Minibinder variants against a PD-(D/E)XK nuclease superfamily protein

A tryptophan on a beta strand, with methionine, valine and phenylalanine side chains nearby, marked the site on this target, a bacterial PD-(D/E)XK nuclease superfamily protein.

Target sequence: MVAASGVKVQSEVLTSRGRIDLVVMTAHTTWIMEFKCGQSAEAGLRQIYEKGYADRYRGLGKKLMLMGIGFDSGKRCVSGWRMEATNDGNGHK

Starting binder, 75 residues: QPPFPLRFQDDPGTRKGQAVAILEAILMILFRKAGIPAAELDRVLAELVARAERESVAELIRFFARVIQRYLPAQ

The two are predicted to dock like this:
Amino acid sequence: MVAASGVKVQSEVLTSRGRIDLVVMTAHTTWIMEFKCGQSAEAGLRQIYEKGYADRYRGLGKKLMLMGIGFDSGKRCVSGWRMEATNDGNGHK
Amino acid sequence: QPPFPLRFQDDPGTRKGQAVAILEAILMILFRKAGIPAAELDRVLAELVARAERESVAELIRFFARVIQRYLPAQ
């Protein structure tokens, strides 16, 4: 776990259903991130949903953003990313 | 959406290459959302890549946290 004033970064966060690759908490937003080498950004996002990784971060009064990131090692690039805002218990989304 | 070319030379499939690629992507996304000028993002990414040549993933994450605090205190 790495923290600076107002920002917290956690890698490989253990949950009962799996391990979250990266969580970034800023003043107003919690970002939950999964990255995939050789698979799509959509696969990363799907894993966040299927494993319920957001559940522990709901109800904290912050925007909750889920992100899947795909990498193509042959082209040495981020091949794509998908980002979805999700419900933080306020019924907005 | 268009591919984001990685600046760091390591294969994004390795642990370190993957970590740096993630940090590059996050910085691009967050700086864009915050409306920070591209020149500032360029400077930060250049510094990240320079540090990645010598620093551990843990040290890079600490640098990343300081960058977020400096440029994105309202996020």

All structures and outcomes here were computed, so they are plausible predictions that no measurement has checked. At the start, the binder's N-terminal loop ran along target Arg76, Cys77 and Val78. Helix 1 lay across target Phe71, Met33 and that tryptophan, Trp81, while helix 3 covered target Val7, Val9 and Val24. Each variant was made from, and compared with, the best design so far, called the parent sequence.

1. Carrying P5Y, the design was predicted to bind more weakly than the parent sequence. Binder Pro5, in the N-terminal loop, had only grazed target Arg76 and Cys77, and the tyrosine variant could not be placed reliably. The proline ring may have helped by restraining the loop.

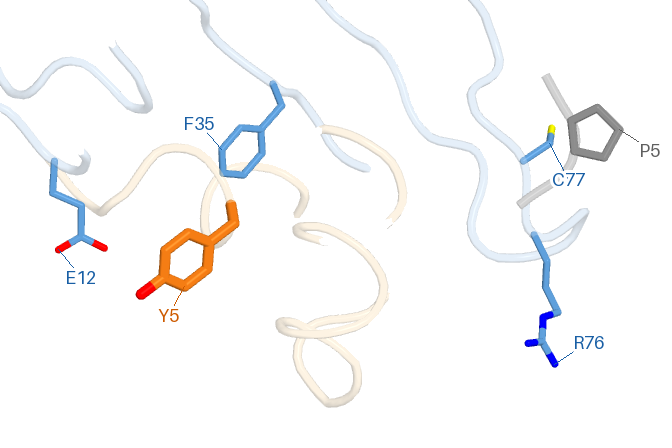
P5Y overlaid on the parent pose, with the old side chain gray, the new one orange, and target Glu12, Phe35, Arg76 and Cys77 blue. The close-ups each come from a single predicted structure, whose polar contacts are dashed; the text follows the consensus of the predictions, so the two can differ.

2. Against the target, the G13Y variant performed far worse in the predictions. Binder Gly13, a loop residue, had no lasting target contact, and the variant had no dependable pose. Contacts did not explain the loss, though the loop may need glycine's backbone freedom.

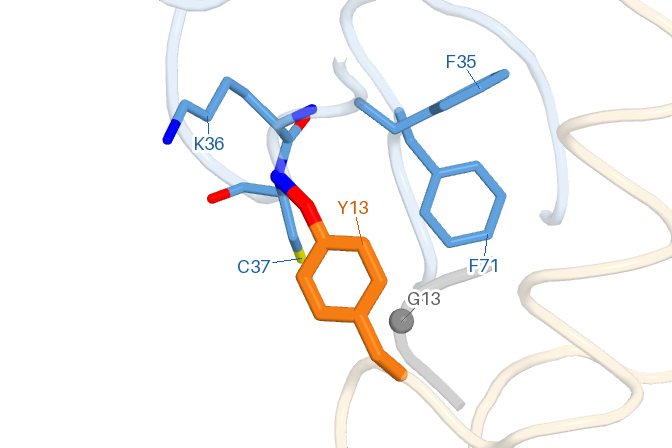
G13Y beside target Phe35, Lys36, Cys37 and Phe71.

3. Summary for I29V: a large predicted setback. Binder Ile29, on helix 1, had packed against target Met67, Trp81 and Met83. With valine, only one carbon smaller, the binder's placement became uncertain, suggesting that this hydrophobic patch needed close filling.

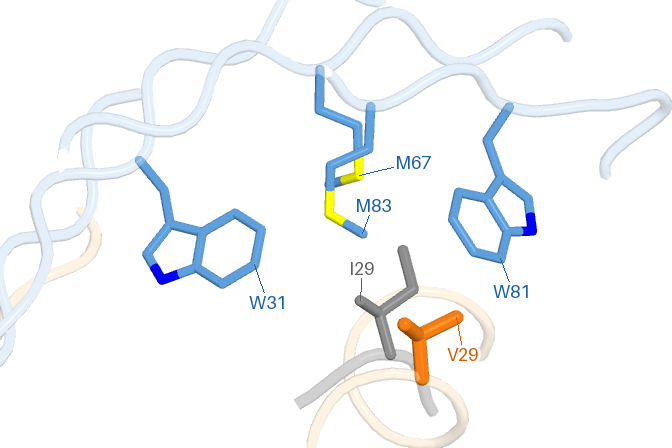
I29V overlaid on the parent pose, with target Trp31, Met67, Trp81 and Met83.

4. The modelled interaction between the target and the I29R variant suffered badly. No reliable complex emerged. Arginine probably brought a charge into the nonpolar patch where binder Ile29 had met target Met67 and Trp81.

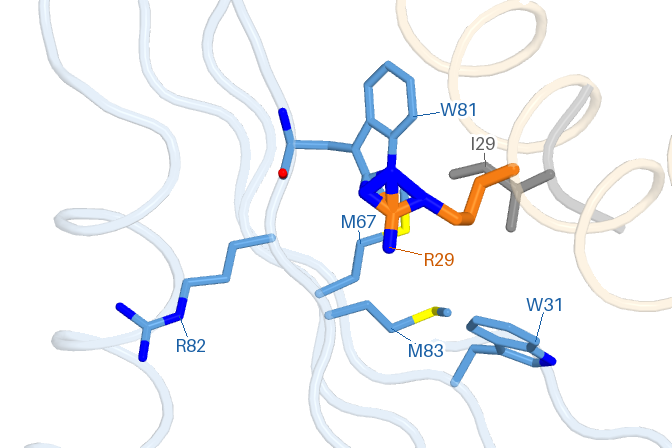
I29R among target Trp31, Met67, Trp81, Arg82 and Met83.

5. It seemed that I29A left predicted affinity much lower. The pose was again unresolved, and alanine's methyl group presumably fell short of the target methionines and tryptophan that isoleucine had reached.

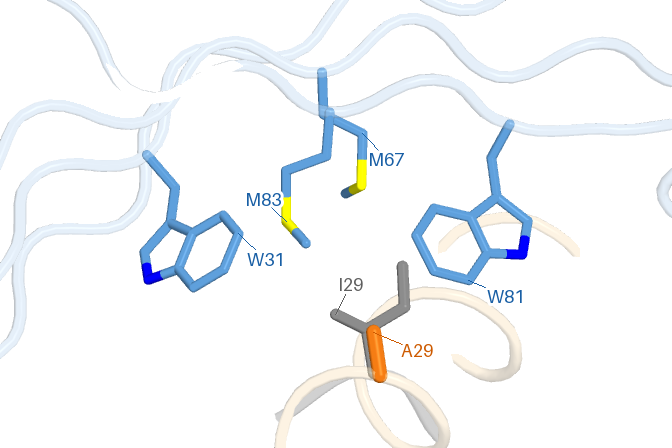
I29A superimposed on the parent pose, near target Met67, Trp81 and Met83.

6. With F64H, the design was expected to be a far weaker binder. Binder Phe64, on helix 3, had rested on target Val9 and Val24, whereas the variant had no settled placement. Histidine's smaller, more polar ring was probably a poor match for those valines.

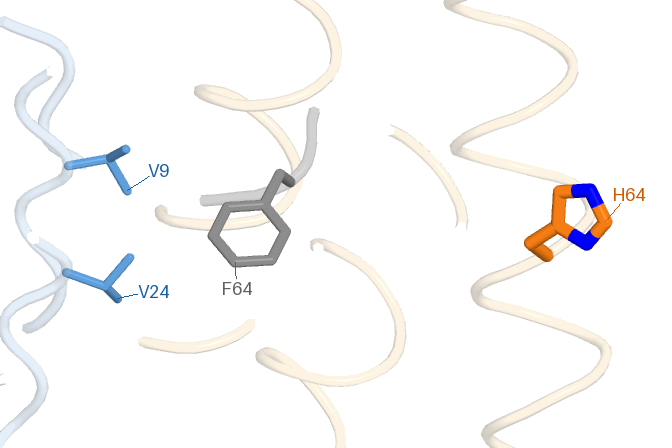
F64H overlaid on the parent pose, with target Val9 and Val24.

7. The A65V variant was predicted to perform far worse than the parent sequence. Binder Ala65, on helix 3, had lightly brushed target Val2, Ala4, Val7 and Val9, and valine left the pose in doubt. Branching next to the backbone, which helices tolerate poorly, may have been responsible.

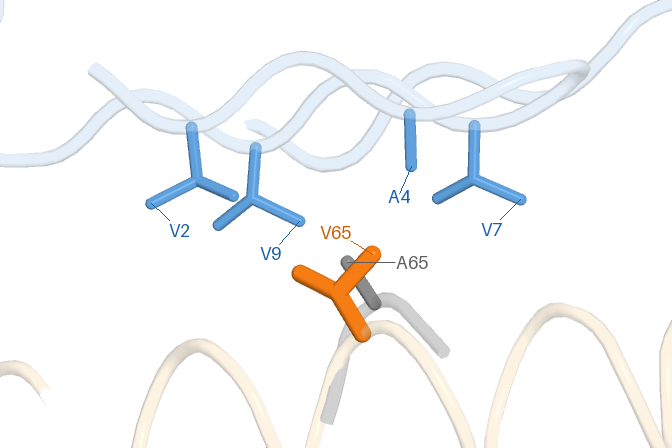
A65V facing target Val2, Ala4, Val7 and Val9.

8. Summary for P3L/A65H: a large computed setback. Binder Pro3 had leaned on target Cys77 from the loop, while binder Ala65 had skimmed the target's N-terminal valines. The variant gave no trustworthy pose, and the effects of the edits could not be separated.

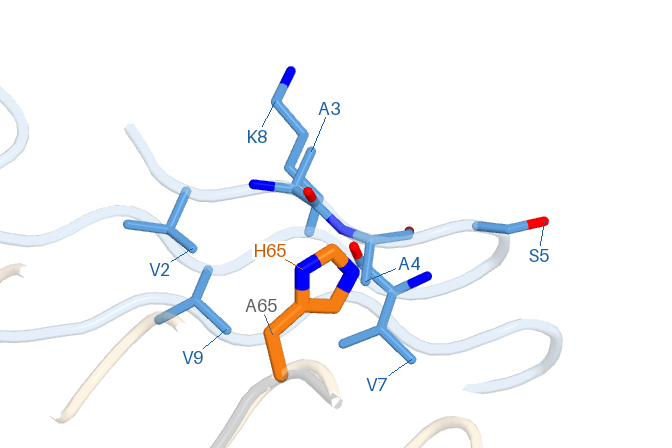
A65H overlaid on the parent pose, near target Val2, Ala4, Val7 and Val9.

9. The predicted interaction between the target and the K33E variant benefited greatly. Binder Lys33, on helix 1, had touched target Trp31 but sat close to the like charge of target Lys63. Glutamate lay against target Met83 instead. Relief of repulsion was the likely gain, outweighing lost contacts such as that of binder Ile29 with Met83. K33E was carried forward.

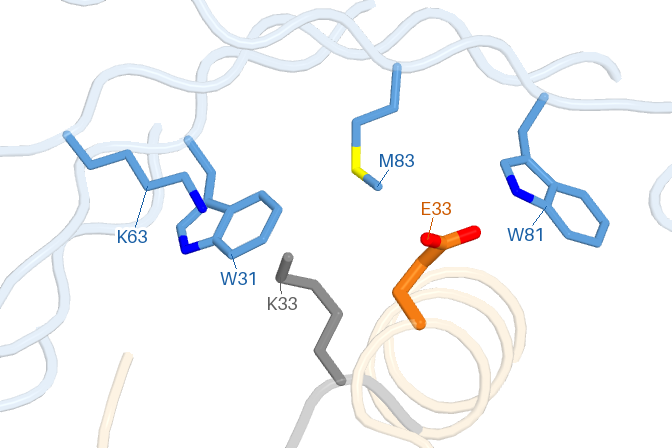
K33E with target Trp31, Lys63, Trp81 and Met83.

10. F4L appeared to leave computed affinity higher. At this loop position, leucine kept phenylalanine's backbone hydrogen bond with target Val78 and added packing against target Trp81. Binder Arg32 also replaced binder Met28 against that tryptophan. The smaller aliphatic side chain may have fitted better beside the ring, and F4L was kept.

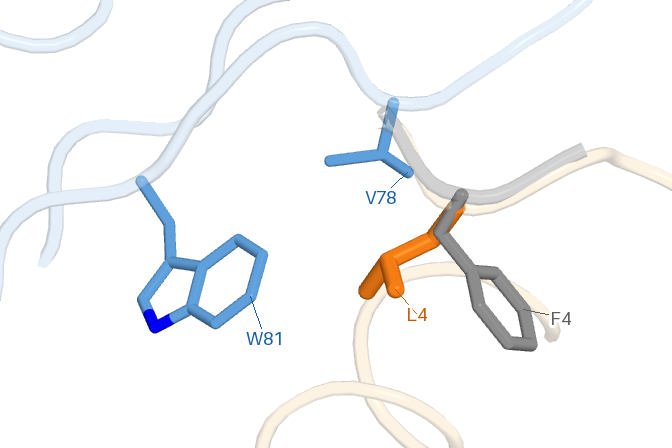
F4L beside target Val78 and Trp81.

11. Carrying D10G, the design was predicted to bind much like the parent sequence. Binder Asp10, in the loop, had scarcely reached target Arg76. Glycine made a backbone hydrogen bond to it, perhaps offset by added flexibility. The parent sequence stayed as it was.

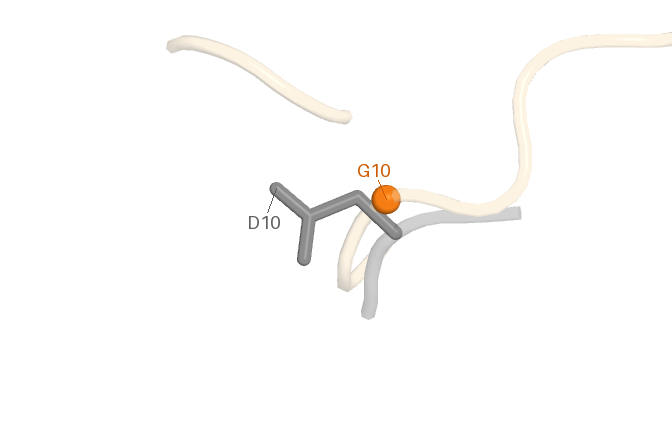
D10G, with no target residue near enough to draw.

12. Against the target, the Q9E/I61E variant performed far worse in the model. Binder loop position 9 only grazed target Arg76 before and after. On helix 3, Glu61 stayed against target Val9 and hydrogen-bonded to target Ser11, while binder Ile22 lost target Phe71. Placing a carboxylate against valine may have been costly, but neither edit was tested alone.

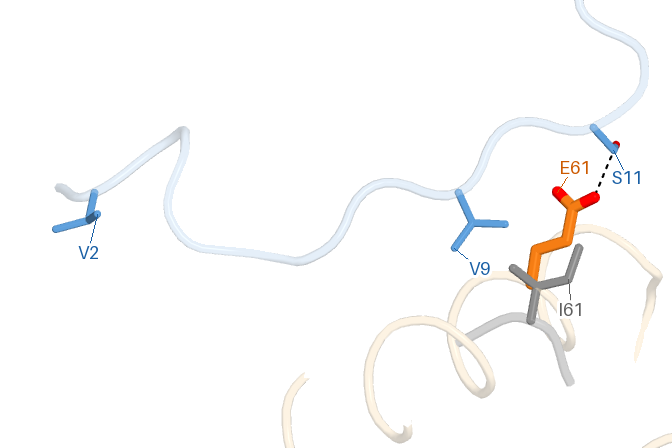
I61E with target Val2, Val9 and Ser11.

13. Summary for A21D: a severe predicted setback. Binder Ala21, on helix 1, had been in marginal contact with target Phe71, and the variant could not be positioned with confidence. Aspartate probably paid to shed water beside that aromatic ring.

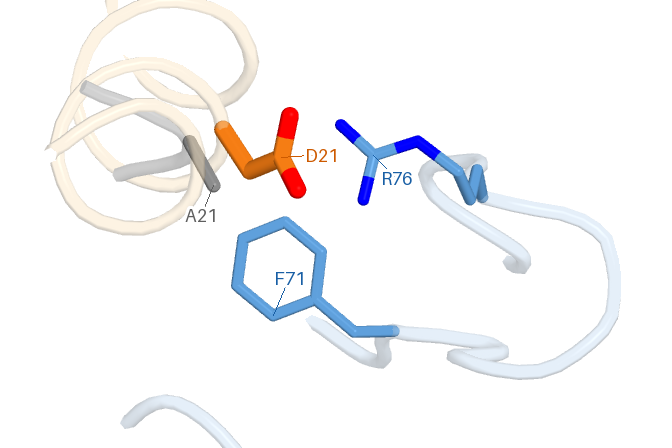
A21D superimposed on the parent pose, with target Phe71 and Arg76.

14. The modelled interaction with the I22R variant benefited. Binder Ile22, on helix 1, had packed against target Phe35 and Phe71. Arginine kept those contacts and added salt bridges to target Glu12 and Asp21. Its long hydrocarbon stem apparently stood in for isoleucine while its charged tip reached the acids. I22R joined the parent sequence.

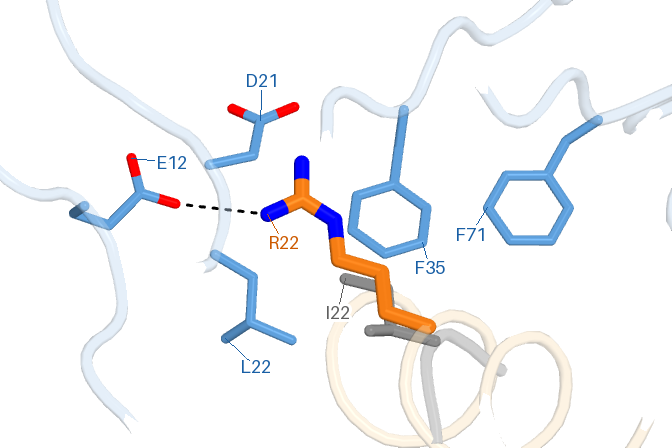
I22R among target Glu12, Asp21, Leu22, Phe35 and Phe71.

15. It seemed that L4Y/I29V left predicted affinity lower. Binder Tyr4 retained the backbone bond to target Val78 and the contact with Trp81, but no longer packed against Val78. Binder Val29 held target Met67 and Trp81 but lost Ile69. New hydrogen bonds elsewhere evidently did not compensate. The result agreed with variant 3, although either edit could have contributed.

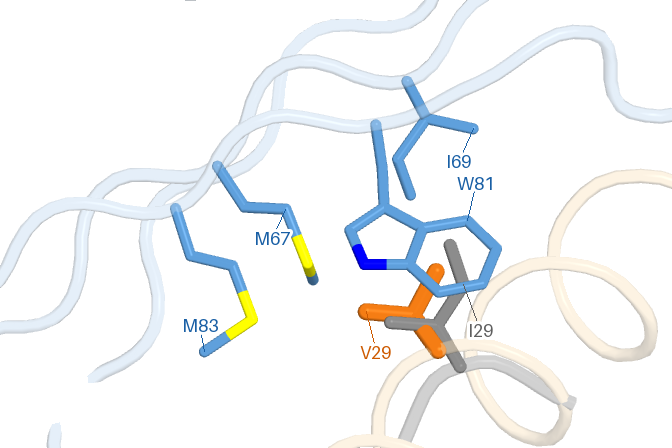
I29V with target Met67, Ile69, Trp81 and Met83.

16. Carrying D10G/I26A, the design was expected to be a stronger binder. Binder position 10 remained at the fringe of target Arg76. On helix 1, Ala26 kept target Met33 but gave up Phe35, while binder Leu23 and Leu30 gained target Leu22 and Met33, respectively. A smaller residue may have let the helix settle. D10G had been neutral on an earlier parent, but I26A was never isolated, so the credit stayed with the pair. Both were carried forward.

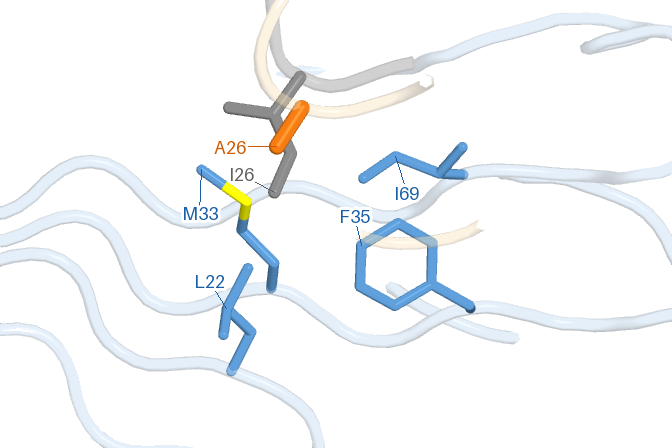
I26A facing target Leu22, Met33, Phe35 and Ile69.

17. The A65L variant was predicted to perform on par with the parent sequence. Binder Ala65 had contacted target Val9, and leucine also reached Val2, Ala3, Val7 and Lys8. Losses elsewhere, including the salt bridge from binder Arg22 to target Glu12, may have cancelled the gain. Bulk was thus tolerated here on this parent, but the edit was not kept.

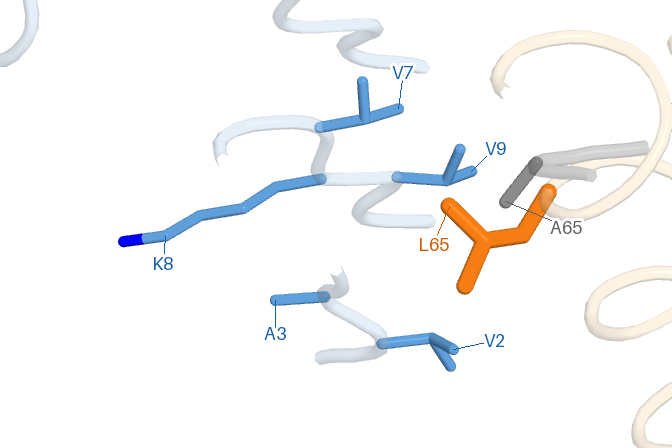
A65L against target Val2, Ala3, Val7, Lys8 and Val9.

18. Summary for P2R: a neutral change in the predictions. Binder Pro2, in the loop, had just brushed target Trp81, and arginine found no steady partner. Little seemed to depend on this side chain, and proline stayed.

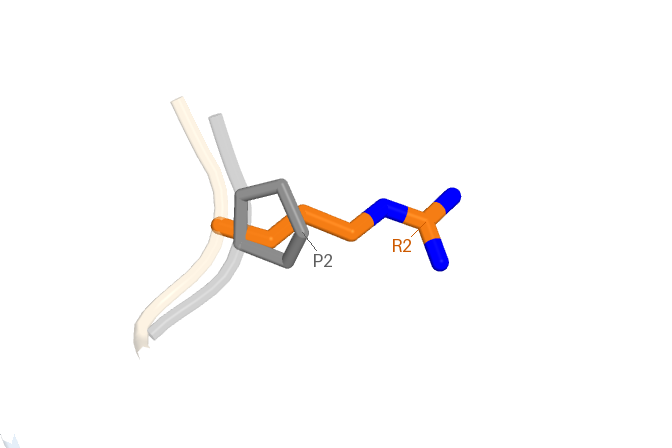
P2R, with no target residue close enough to show.

19. The computed interaction between the target and the L30M variant was essentially unaffected. On helix 1, methionine covered target Trp31 and Met33 as leucine had, although binder Leu23 lost target Leu22. These similarly sized hydrophobic residues appeared interchangeable, and leucine was retained.

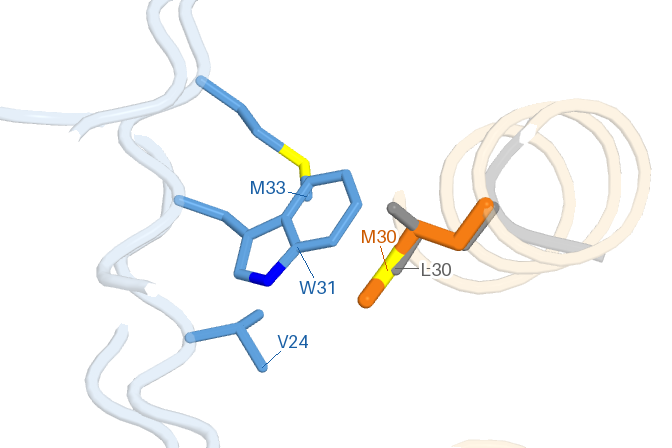
L30M near target Val24, Trp31 and Met33.

The best design overall was F4L/D10G/I22R/I26A/K33E, which ranked far above the start and had a confidently predicted interface.

Final sequence: QPPLPLRFQGDPGTRKGQAVARLEAALMILFREAGIPAAELDRVLAELVARAERESVAELIRFFARVIQRYLPAQ

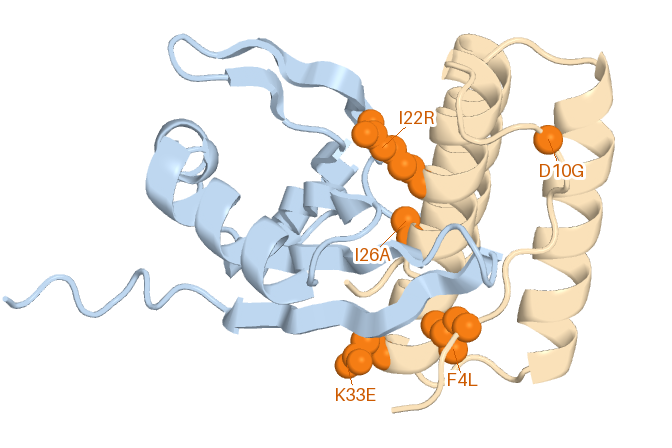
The whole final complex, with the target pale blue, the binder pale orange and side chains that differ from the start as orange spheres.

Against this target, the predictions favored a closely fitted hydrophobic face with suitable charges around it. On binder helix 1, that meant isoleucine at 29 against target Met67, Ile69 and Trp81, leucine or methionine at 30 against target Trp31 and Met33, and alanine at 21 and 26, the latter tested alongside Gly10. Arginine at 22 suited target Glu12 and Asp21, and glutamate at 33 avoided a like charge near target Lys63.

In the binder's loop, the favored design used backbone hydrogen bonds from positions 4, 6 and 8 to target Val78 and Arg76, placed leucine at 4 beside target Trp81, and kept Pro5 and Gly13. On helix 3, nonpolar Ile61, Phe64 and Ile68 covered the target's valines, with alanine or leucine at 65. The predictions argued against shrinking or charging binder position 29, and against aspartate at 21, lysine at 33, histidine at 64, valine at 65 and, less certainly, glutamate at 61.